The binder covers a largely hydrophobic surface near the C-terminus of the bacterial phosphohistidine phosphatase SixA. The patch takes in an exposed strand edge, the helix that follows it, a nearby loop and part of an earlier helix. The structures and binding effects described here all come from computation, and none is measured in a lab.

Target sequence: MLLYLFRHGVAIDPADPECPPDAERPLTREGIEKTRLAARGLRKLGVKPDLILSSPLVRAIETAEIVARELGWAKEKIHRTAALEPDSDPAELLKELARLKKESVLCAGHAPHLDELIARAVGVRVAFTGLKKAGAACLEFASPASSRGVLLWLLPPKVLRQLEG

Starting minibinder, 78 residues: MSAEELLRKFLLAILESGEKSPKSKPYPSGYPYSDDADYLVININNGDDEMEIFIRAKSPKEAEELREAAVKYLYKNR

Backbone model:
């Protein structure tokens, strides 16, 4: 199984006087555009998920919708899971993924949860990555039931945005 | 896309983001997490953006060649 991890795009600043509750914080206009360009970079890499999972938080859902559109997956339902929420146990997501019969999955989530997931997946006790907003990583698992994988790549949003040209 | 192609794209992005001259000292550095792991890890500070890239090479030889090429390309000793 190939696992793609995508950190949600830039959302409205919590300090903004018009900021809604945290779970409802939307992407900014610039966050939408940079996420769209990063998603086009994923397309250039040949990223073709069989399923898209998202945190239920608005900024993650909006990110997953942009990614789905740019990858040509407009017919596919984005599945929401609490296992991608910022305070989730990475082990819960890995268990959910192990039950899926998918060759490739894309997850829209949050830091530091995604960095903790990478560390756990490769068998390291301390997070060693800093995945940026609208950045992505790819893990390969030999078995869906295995919680042990290999980090194939981690790319910052600036690199993803430049892959299209 | 190959590790070489990704590395080339990354190096170009760094050079294009520099305003006058990148004062950053980009270090193509490996941080292996397993014995005999063929990782190429590049952590580059270009002033306003701290960028990190991980790319898995196919062999220890390829990883070393990519690291040497990136250092030569970025730092061209004068």
């Amino acid at each position: 199984m190939l696992l793609y991890l995508f950190r949600h795009g830039v959302a409205i600043d919590p300090a903004d006087p018009e900021c809604p509750p945290d779970a409802e914080r939307p992407l900014t206009r610039e966050g939408i555009e940079k996420t769209r360009l990063a998603a086009r970079g994923l397309r250039k890499l040949g990223v073709k998920p069989d399923l898209i999972l998202s945190s239920p938080l608005v900024r993650a859902i909006e990110t997953a919708e942009i990614v789905a559109r740019e990858l040509g997956w407009a017919k596919e339902k984005i599945h929401r899971t609490a296992a991608l929420e910022p305070d989730s146990d990475p082990a819960e997501l890995l268990k959910e993924l192990a039950r899926l019969k998918k060759e490739s999955v894309l997850c829209a989530g949050h830091a530091p949860h995604l960095d903790e997931l990478i560390a756990r997946a490769v068998g390291v006790r301390v997070a060693f990555t800093g995945l940026k907003k609208a950045g992505a990583a790819c893990l390969e698992f030999a078995s869906p039931a295995s919680s042990r994988g290999v980090l194939l790549w981690l790319l910052p949003p600036k690199v993803l945005r430049q892959l299209e040209g | 896309m190959s590790a070489e192609e990704l590395l080339r794209k990354f190096l170009l992005a760094i050079l294009e983001s520099g305003e006058k001259s990148p004062k950053s000292k980009p270090y193509p550095s490996g941080y292996p997490y397993s014995d005999d792991a063929d990782y190429l890890v590049i952590n580059i500070n270009n002033g306003d953006d701290e960028m990190e890239i991980f790319i898995r090479a196919k062999s220890p030889k390829e990883a070393e060649e990519l690291r040497e090429a990136a250092v030569k390309y970025l730092y061209k000793n004068r």

At the start, the binder's third strand lies along the target's strand, with binder Phe54 and Arg56 making backbone hydrogen bonds to target Leu154 and Leu152. From the binder's first helix, Lys9 and Phe10 rest against target Leu163 and Val159. Each design below is built on, and compared with, the best one so far, called the baseline.

## Design 1: E16R+P32V+A37H+I55L

The E16R+P32V+A37H+I55L variant is predicted to bind the target better. On the binder's helix, Glu16 only grazes target Gln162, whereas Arg16 hydrogen-bonds to its backbone and lies against both it and Gly165. In a binder loop, His37 reaches target Val122, Val124 and Phe128, which alanine does not. Binder position 32 still has no lasting contact, and position 55 still just brushes target Leu152.

The binder also shifts, bringing its Phe10 onto target Trp153 and Leu155. No single replacement can take the credit, and all four enter the baseline.

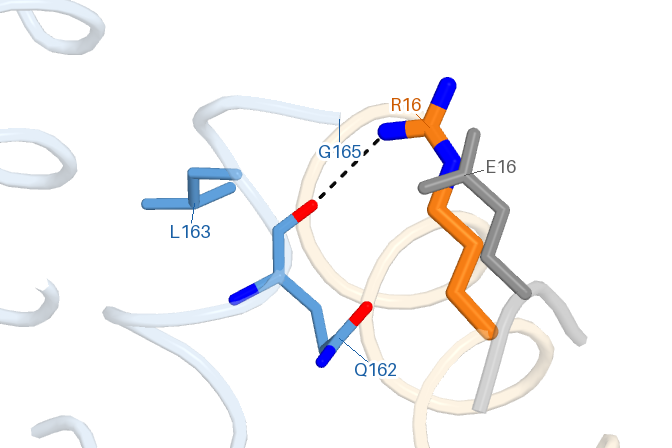
E16R beside target Gln162, Leu163 and Gly165, with the old binder overlaid on the new pose, the old side chain gray, the new one orange and target residues blue. Only one of the repeated predictions is pictured each time, with dashes for its possible hydrogen bonds; only those that persist from model to model count as bonds in the text.

## Design 2: A13R+M51W

For A13R+M51W, the computed result is a loss of binding relative to the baseline. Binder Ala13 nestles against target Val159, Gln162 and Leu163, a spot that probably cannot house a long, charged arginine, and Arg13 finds no stable partner. On the third strand, Trp51 touches target Lys158 and Val159, where methionine touches Pro156 and Lys158. The binder moves, and its Phe10 and Ile53 leave target Leu155. Neither replacement is kept.

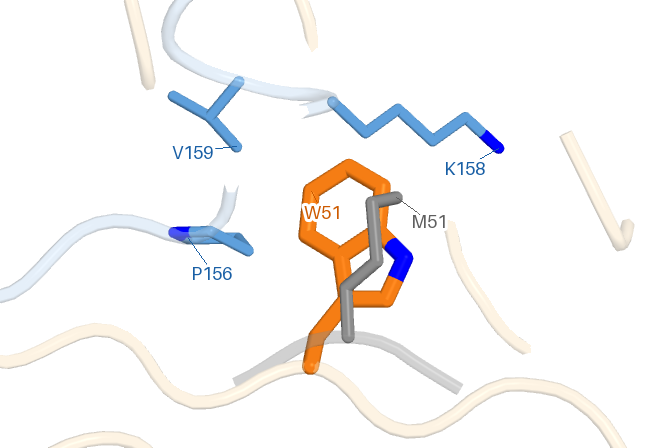
M51W with target Pro156, Lys158 and Val159.

## Design 3: A13E+R16N

The A13E+R16N change is expected to hurt binding. Both binder positions lose their hold on the target's last helix, and the binder settles differently. Glutamate brings a charge to a mostly nonpolar spot, and asparagine may be too short to reach the backbone of target Gln162. Either could explain the loss, and the baseline stands.

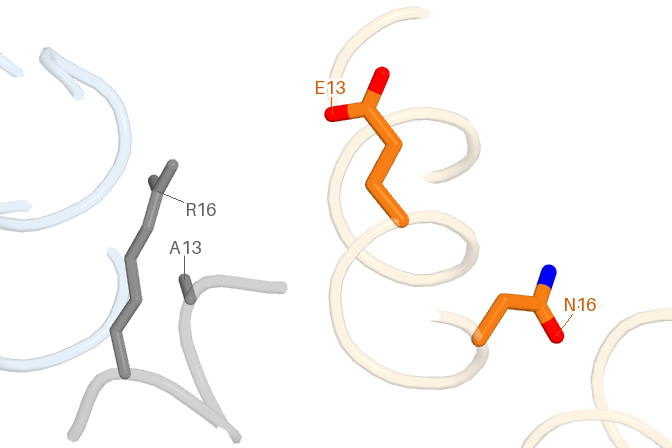
A13E and R16N, with the old binder overlaid on the new pose and no target residue near enough to draw.

## Design 4: L6F+R16F+M51V+I53L

Our model suggests that L6F+R16F+M51V+I53L greatly hinders recognition of the target. The variant cannot be placed reliably, so the old contacts are the only clues. Phenylalanine cannot make the side-chain hydrogen bonds available to binder Arg16, and reshaping binder Met51 and Ile53 may spoil their fit around target Pro156. Binder Leu6, which skims target Leu45 and Trp153, also gains bulk. All four are dropped.

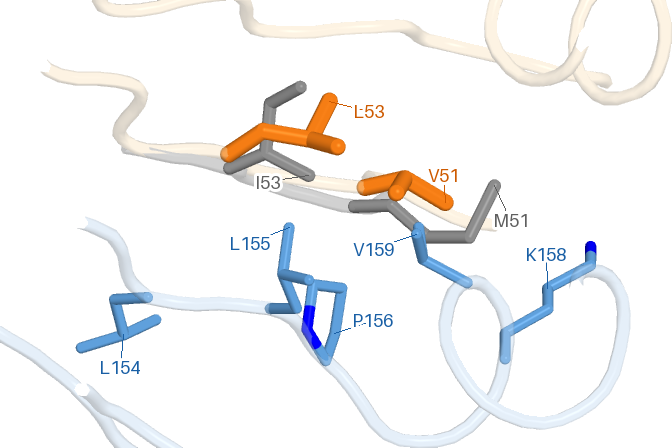
I53L and M51V with target Leu154, Leu155, Pro156, Lys158 and Val159.

## Design 5: D49Y

D49Y makes the binder's predicted hold on the target far weaker. Asp49, in a binder loop, forms a salt bridge with target Lys158. With tyrosine there, no dependable binding arrangement emerges. Losing the charge pair is a likely cause, though the bulky ring could also interfere. Asp49 stays.

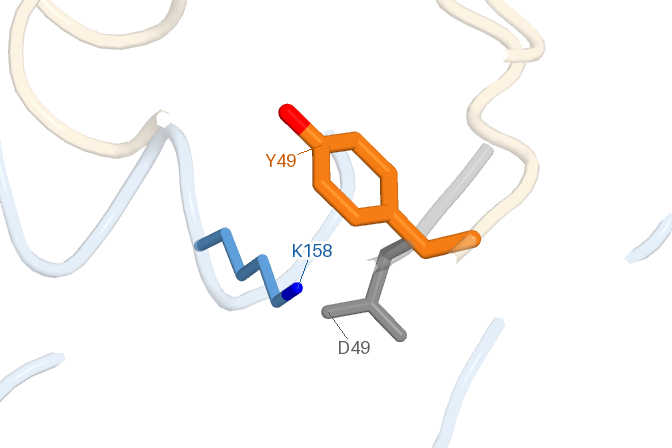
D49Y with target Lys158.

## Design 6: F54L

The F54L variant is predicted to bind the target far worse. Binder Phe54 sits in the paired strand, its ring against target Phe128, Thr129, Leu151 and Leu154. Leucine is also hydrophobic, yet it leaves the binder's position uncertain, which suggests that this patch needs a broader, flatter side chain. The baseline is unchanged.

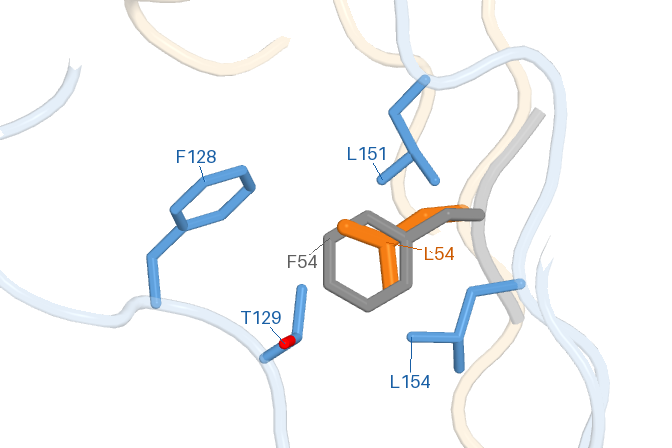
F54L with target Phe128, Thr129, Leu151 and Leu154.

## Design 7: F10Y+D35F+M51Q+F54M

For F10Y+D35F+M51Q+F54M, modelled binding falls short of the baseline. There is no trustworthy complex to inspect. The replacements add polarity where binder Phe10 meets target Trp153 and Leu155 and where binder Met51 meets target Pro156, and they remove the ring at position 54. Any of these might matter, while binder Asp35 has no regular contact to lose. None is carried forward.

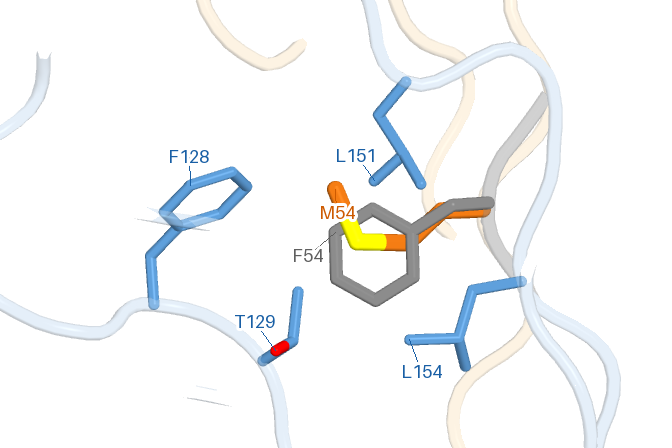
F54M with target Phe128, Thr129, Leu151 and Leu154.

## Design 8: F54W

The F54W change is expected to help binding. Binder Trp54 keeps the backbone hydrogen bond to target Leu154 and still presses on Phe128, Leu151 and Leu154, although the Thr129 contact goes. It gains no new partner, so the benefit may come from a larger ring covering the same hydrophobic patch more fully. That would also fit leucine's poor showing. Trp54 joins the baseline.

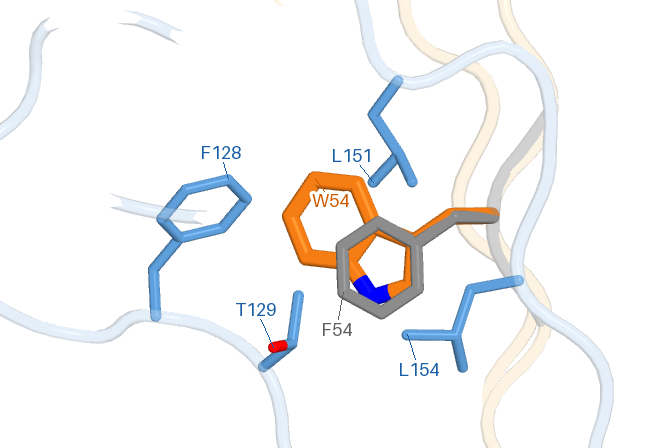
F54W with target Phe128, Thr129, Leu151 and Leu154.

## Design 9: R16K+W54F

Our model suggests that R16K+W54F strongly hinders recognition of the target. Binder Phe54 resumes its earlier contacts, undoing the previous replacement. Lys16 keeps the positive charge but loses arginine's contacts with target Gln162 and Gly165, a hint that charge alone is not enough there. The two effects cannot be separated, and the baseline holds.

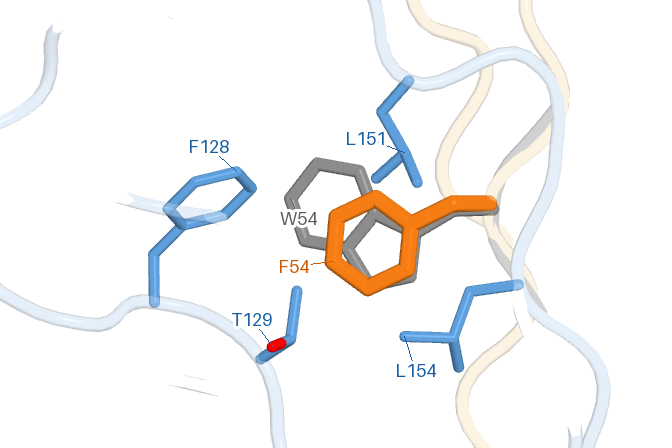
W54F with target Phe128, Thr129, Leu151 and Leu154.

## Design 10: L6Q

L6Q leaves the binder with much poorer predicted binding. Its Leu6 only skims target Leu45 and Trp153, so losing that contact hardly explains so large a drop. However, the binder also shifts, pulling its Phe10 off target Trp153 and Leu155 and its Ala13 off target Val159. Leucine may help seat the helix in a way that polar glutamine cannot. Leu6 is retained.

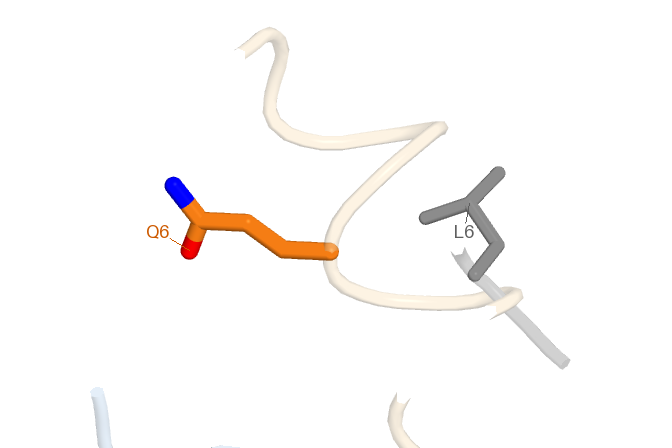
L6Q, with the old binder overlaid on the new pose and no target residue near enough to draw.

## Design 11: R16A

The R16A variant is predicted to bind the target far worse. Trimming the side chain removes the hydrogen bond to target Gln162 and the packing around it. Farther away, binder Phe10 loses target Trp153, and binder Ala13 loses target Val159. This design isolates position 16, and it suggests that arginine's reach and hydrogen-bonding tip help anchor the helix. Arg16 stays.

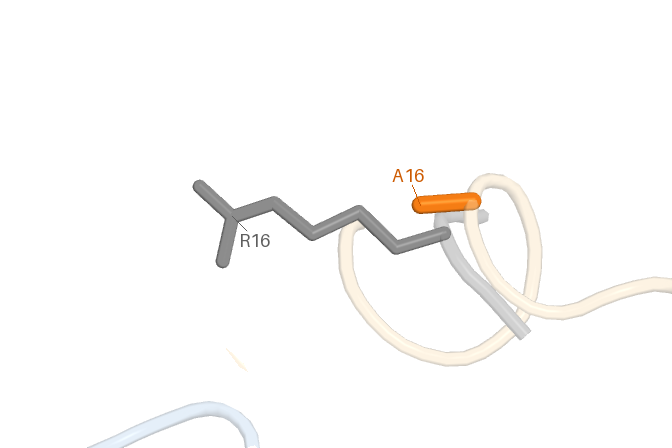
R16A, with the old binder superimposed on the new pose and no target residue within drawing range.

## Design 12: L6W+K9Y+R16Y+I53T

For L6W+K9Y+R16Y+I53T, the computed result is a large loss relative to the baseline. Where this variant would sit is unclear. It gives up Arg16 and puts large rings at binder positions 6 and 9, which lightly touch target Leu45 in the baseline. It also puts a small, polar threonine where binder Ile53 meets target Leu155, Pro156 and Val159. The blame cannot be divided, and the set is discarded.

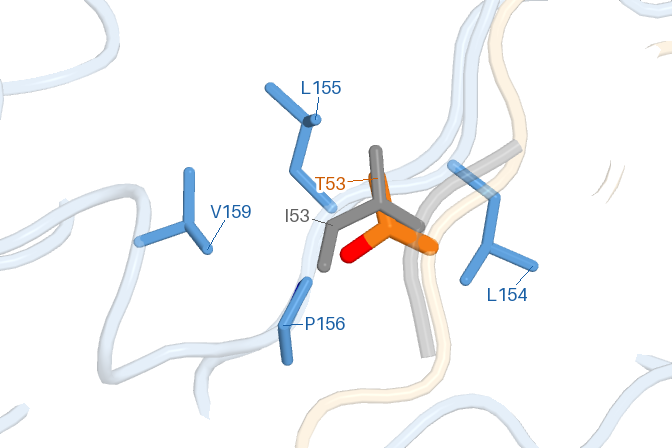
I53T with target Leu154, Leu155, Pro156 and Val159.

## Design 13: A13L+M51L

The A13L+M51L change is expected to hurt binding badly. Both replacements are nonpolar, yet no convincing complex forms, which points toward shape. Binder Leu13 may crowd target Val159, Gln162 and Leu163, or branched Leu51 may fit target Pro156 and Lys158 less well than flexible methionine. Neither is adopted.

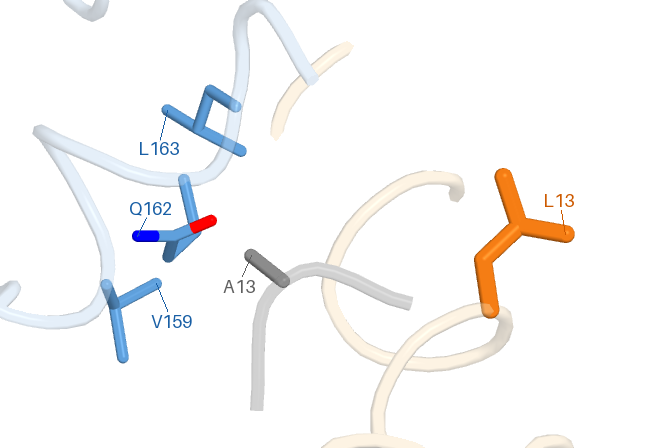
A13L with target Val159, Gln162 and Leu163, the variant overlaid on the earlier design's pose.

## Design 14: S17A+Y39F

Our model suggests that S17A+Y39F enhances recognition of the target. Binder Ala17, like serine, only brushes target Lys158 and Gln162, though alanine generally favors a helix. On the binder's second strand, Tyr39 touches target Leu151 and hydrogen-bonds to its backbone. Phe39 does neither, but binder Arg56 now bonds to that backbone, perhaps because the hydroxyl is out of the way. The contacts do not settle which replacement helps, and both join the baseline.

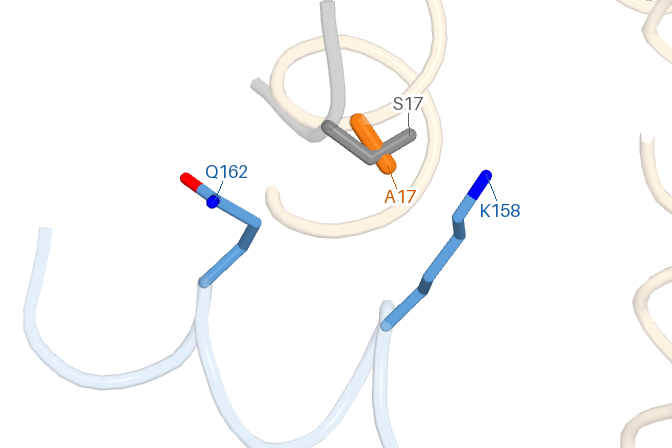
S17A with target Lys158 and Gln162.

## Design 15: K9Q+E50W+E52V+R56I

K9Q+E50W+E52V+R56I makes predicted binding far weaker. The variant has no well-defined place on the target. Binder Lys9 lies near the like charge of target Lys44, but any relief from removing it is outweighed. Binder Glu50 and Glu52 make only glancing contacts, whereas Arg56 lies on target Val150 and Leu152 and bonds to the backbone of Leu151. Losing that arginine is a plausible but unproven cause. The baseline remains.

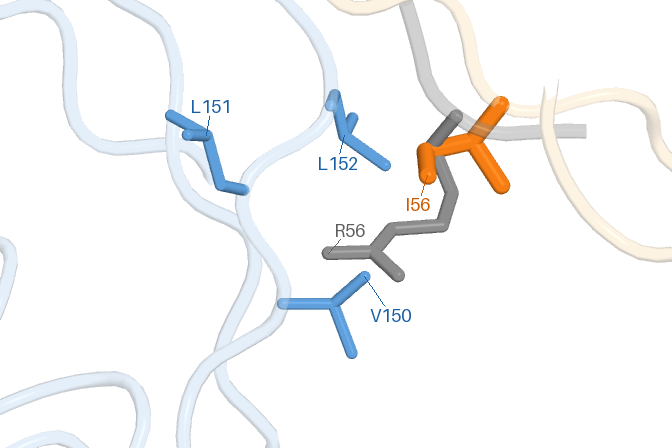
R56I with target Val150, Leu151 and Leu152.

## What the target wants

The best design overall is design 14, which carries E16R+S17A+P32V+A37H+Y39F+F54W+I55L. It is predicted to bind far better than the start, with a confidently modelled interface.

Final sequence: MSAEELLRKFLLAILRAGEKSPKSKPYPSGYVYSDDHDFLVININNGDDEMEIWLRAKSPKEAEELREAAVKYLYKNR

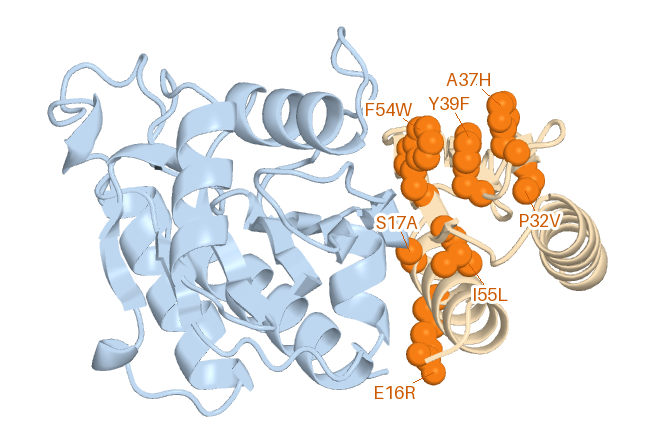
The whole final complex, with the target pale blue, the binder pale orange and the side chains that differ from the start as orange spheres.

The predictions favor a binder strand that pairs with the backbone of target Leu152 and Leu154. It should carry a large aromatic at position 54 to cover target Phe128, Leu151 and Leu154, with tryptophan ahead of phenylalanine and leucine far behind. Binder Met51 and Ile53 supply nonpolar packing around target Pro156, and binder Arg56 lies along the target's strand, although these three are only ever changed alongside others. In the preceding binder loop, Asp49 is favored opposite target Lys158.

On the binder's helix, the predictions favor Arg16 reaching the backbone of target Gln162, Leu6 at the rim, and Phe10 over target Leu45, Trp153 and Leu155. Position 13 appears to need a small side chain, since every design that enlarges it fares worse, though none does so in isolation. The changes to avoid are shortening Arg16, making position 6 polar, crowding position 13, trading away the Asp49 salt bridge and removing the ring at position 54.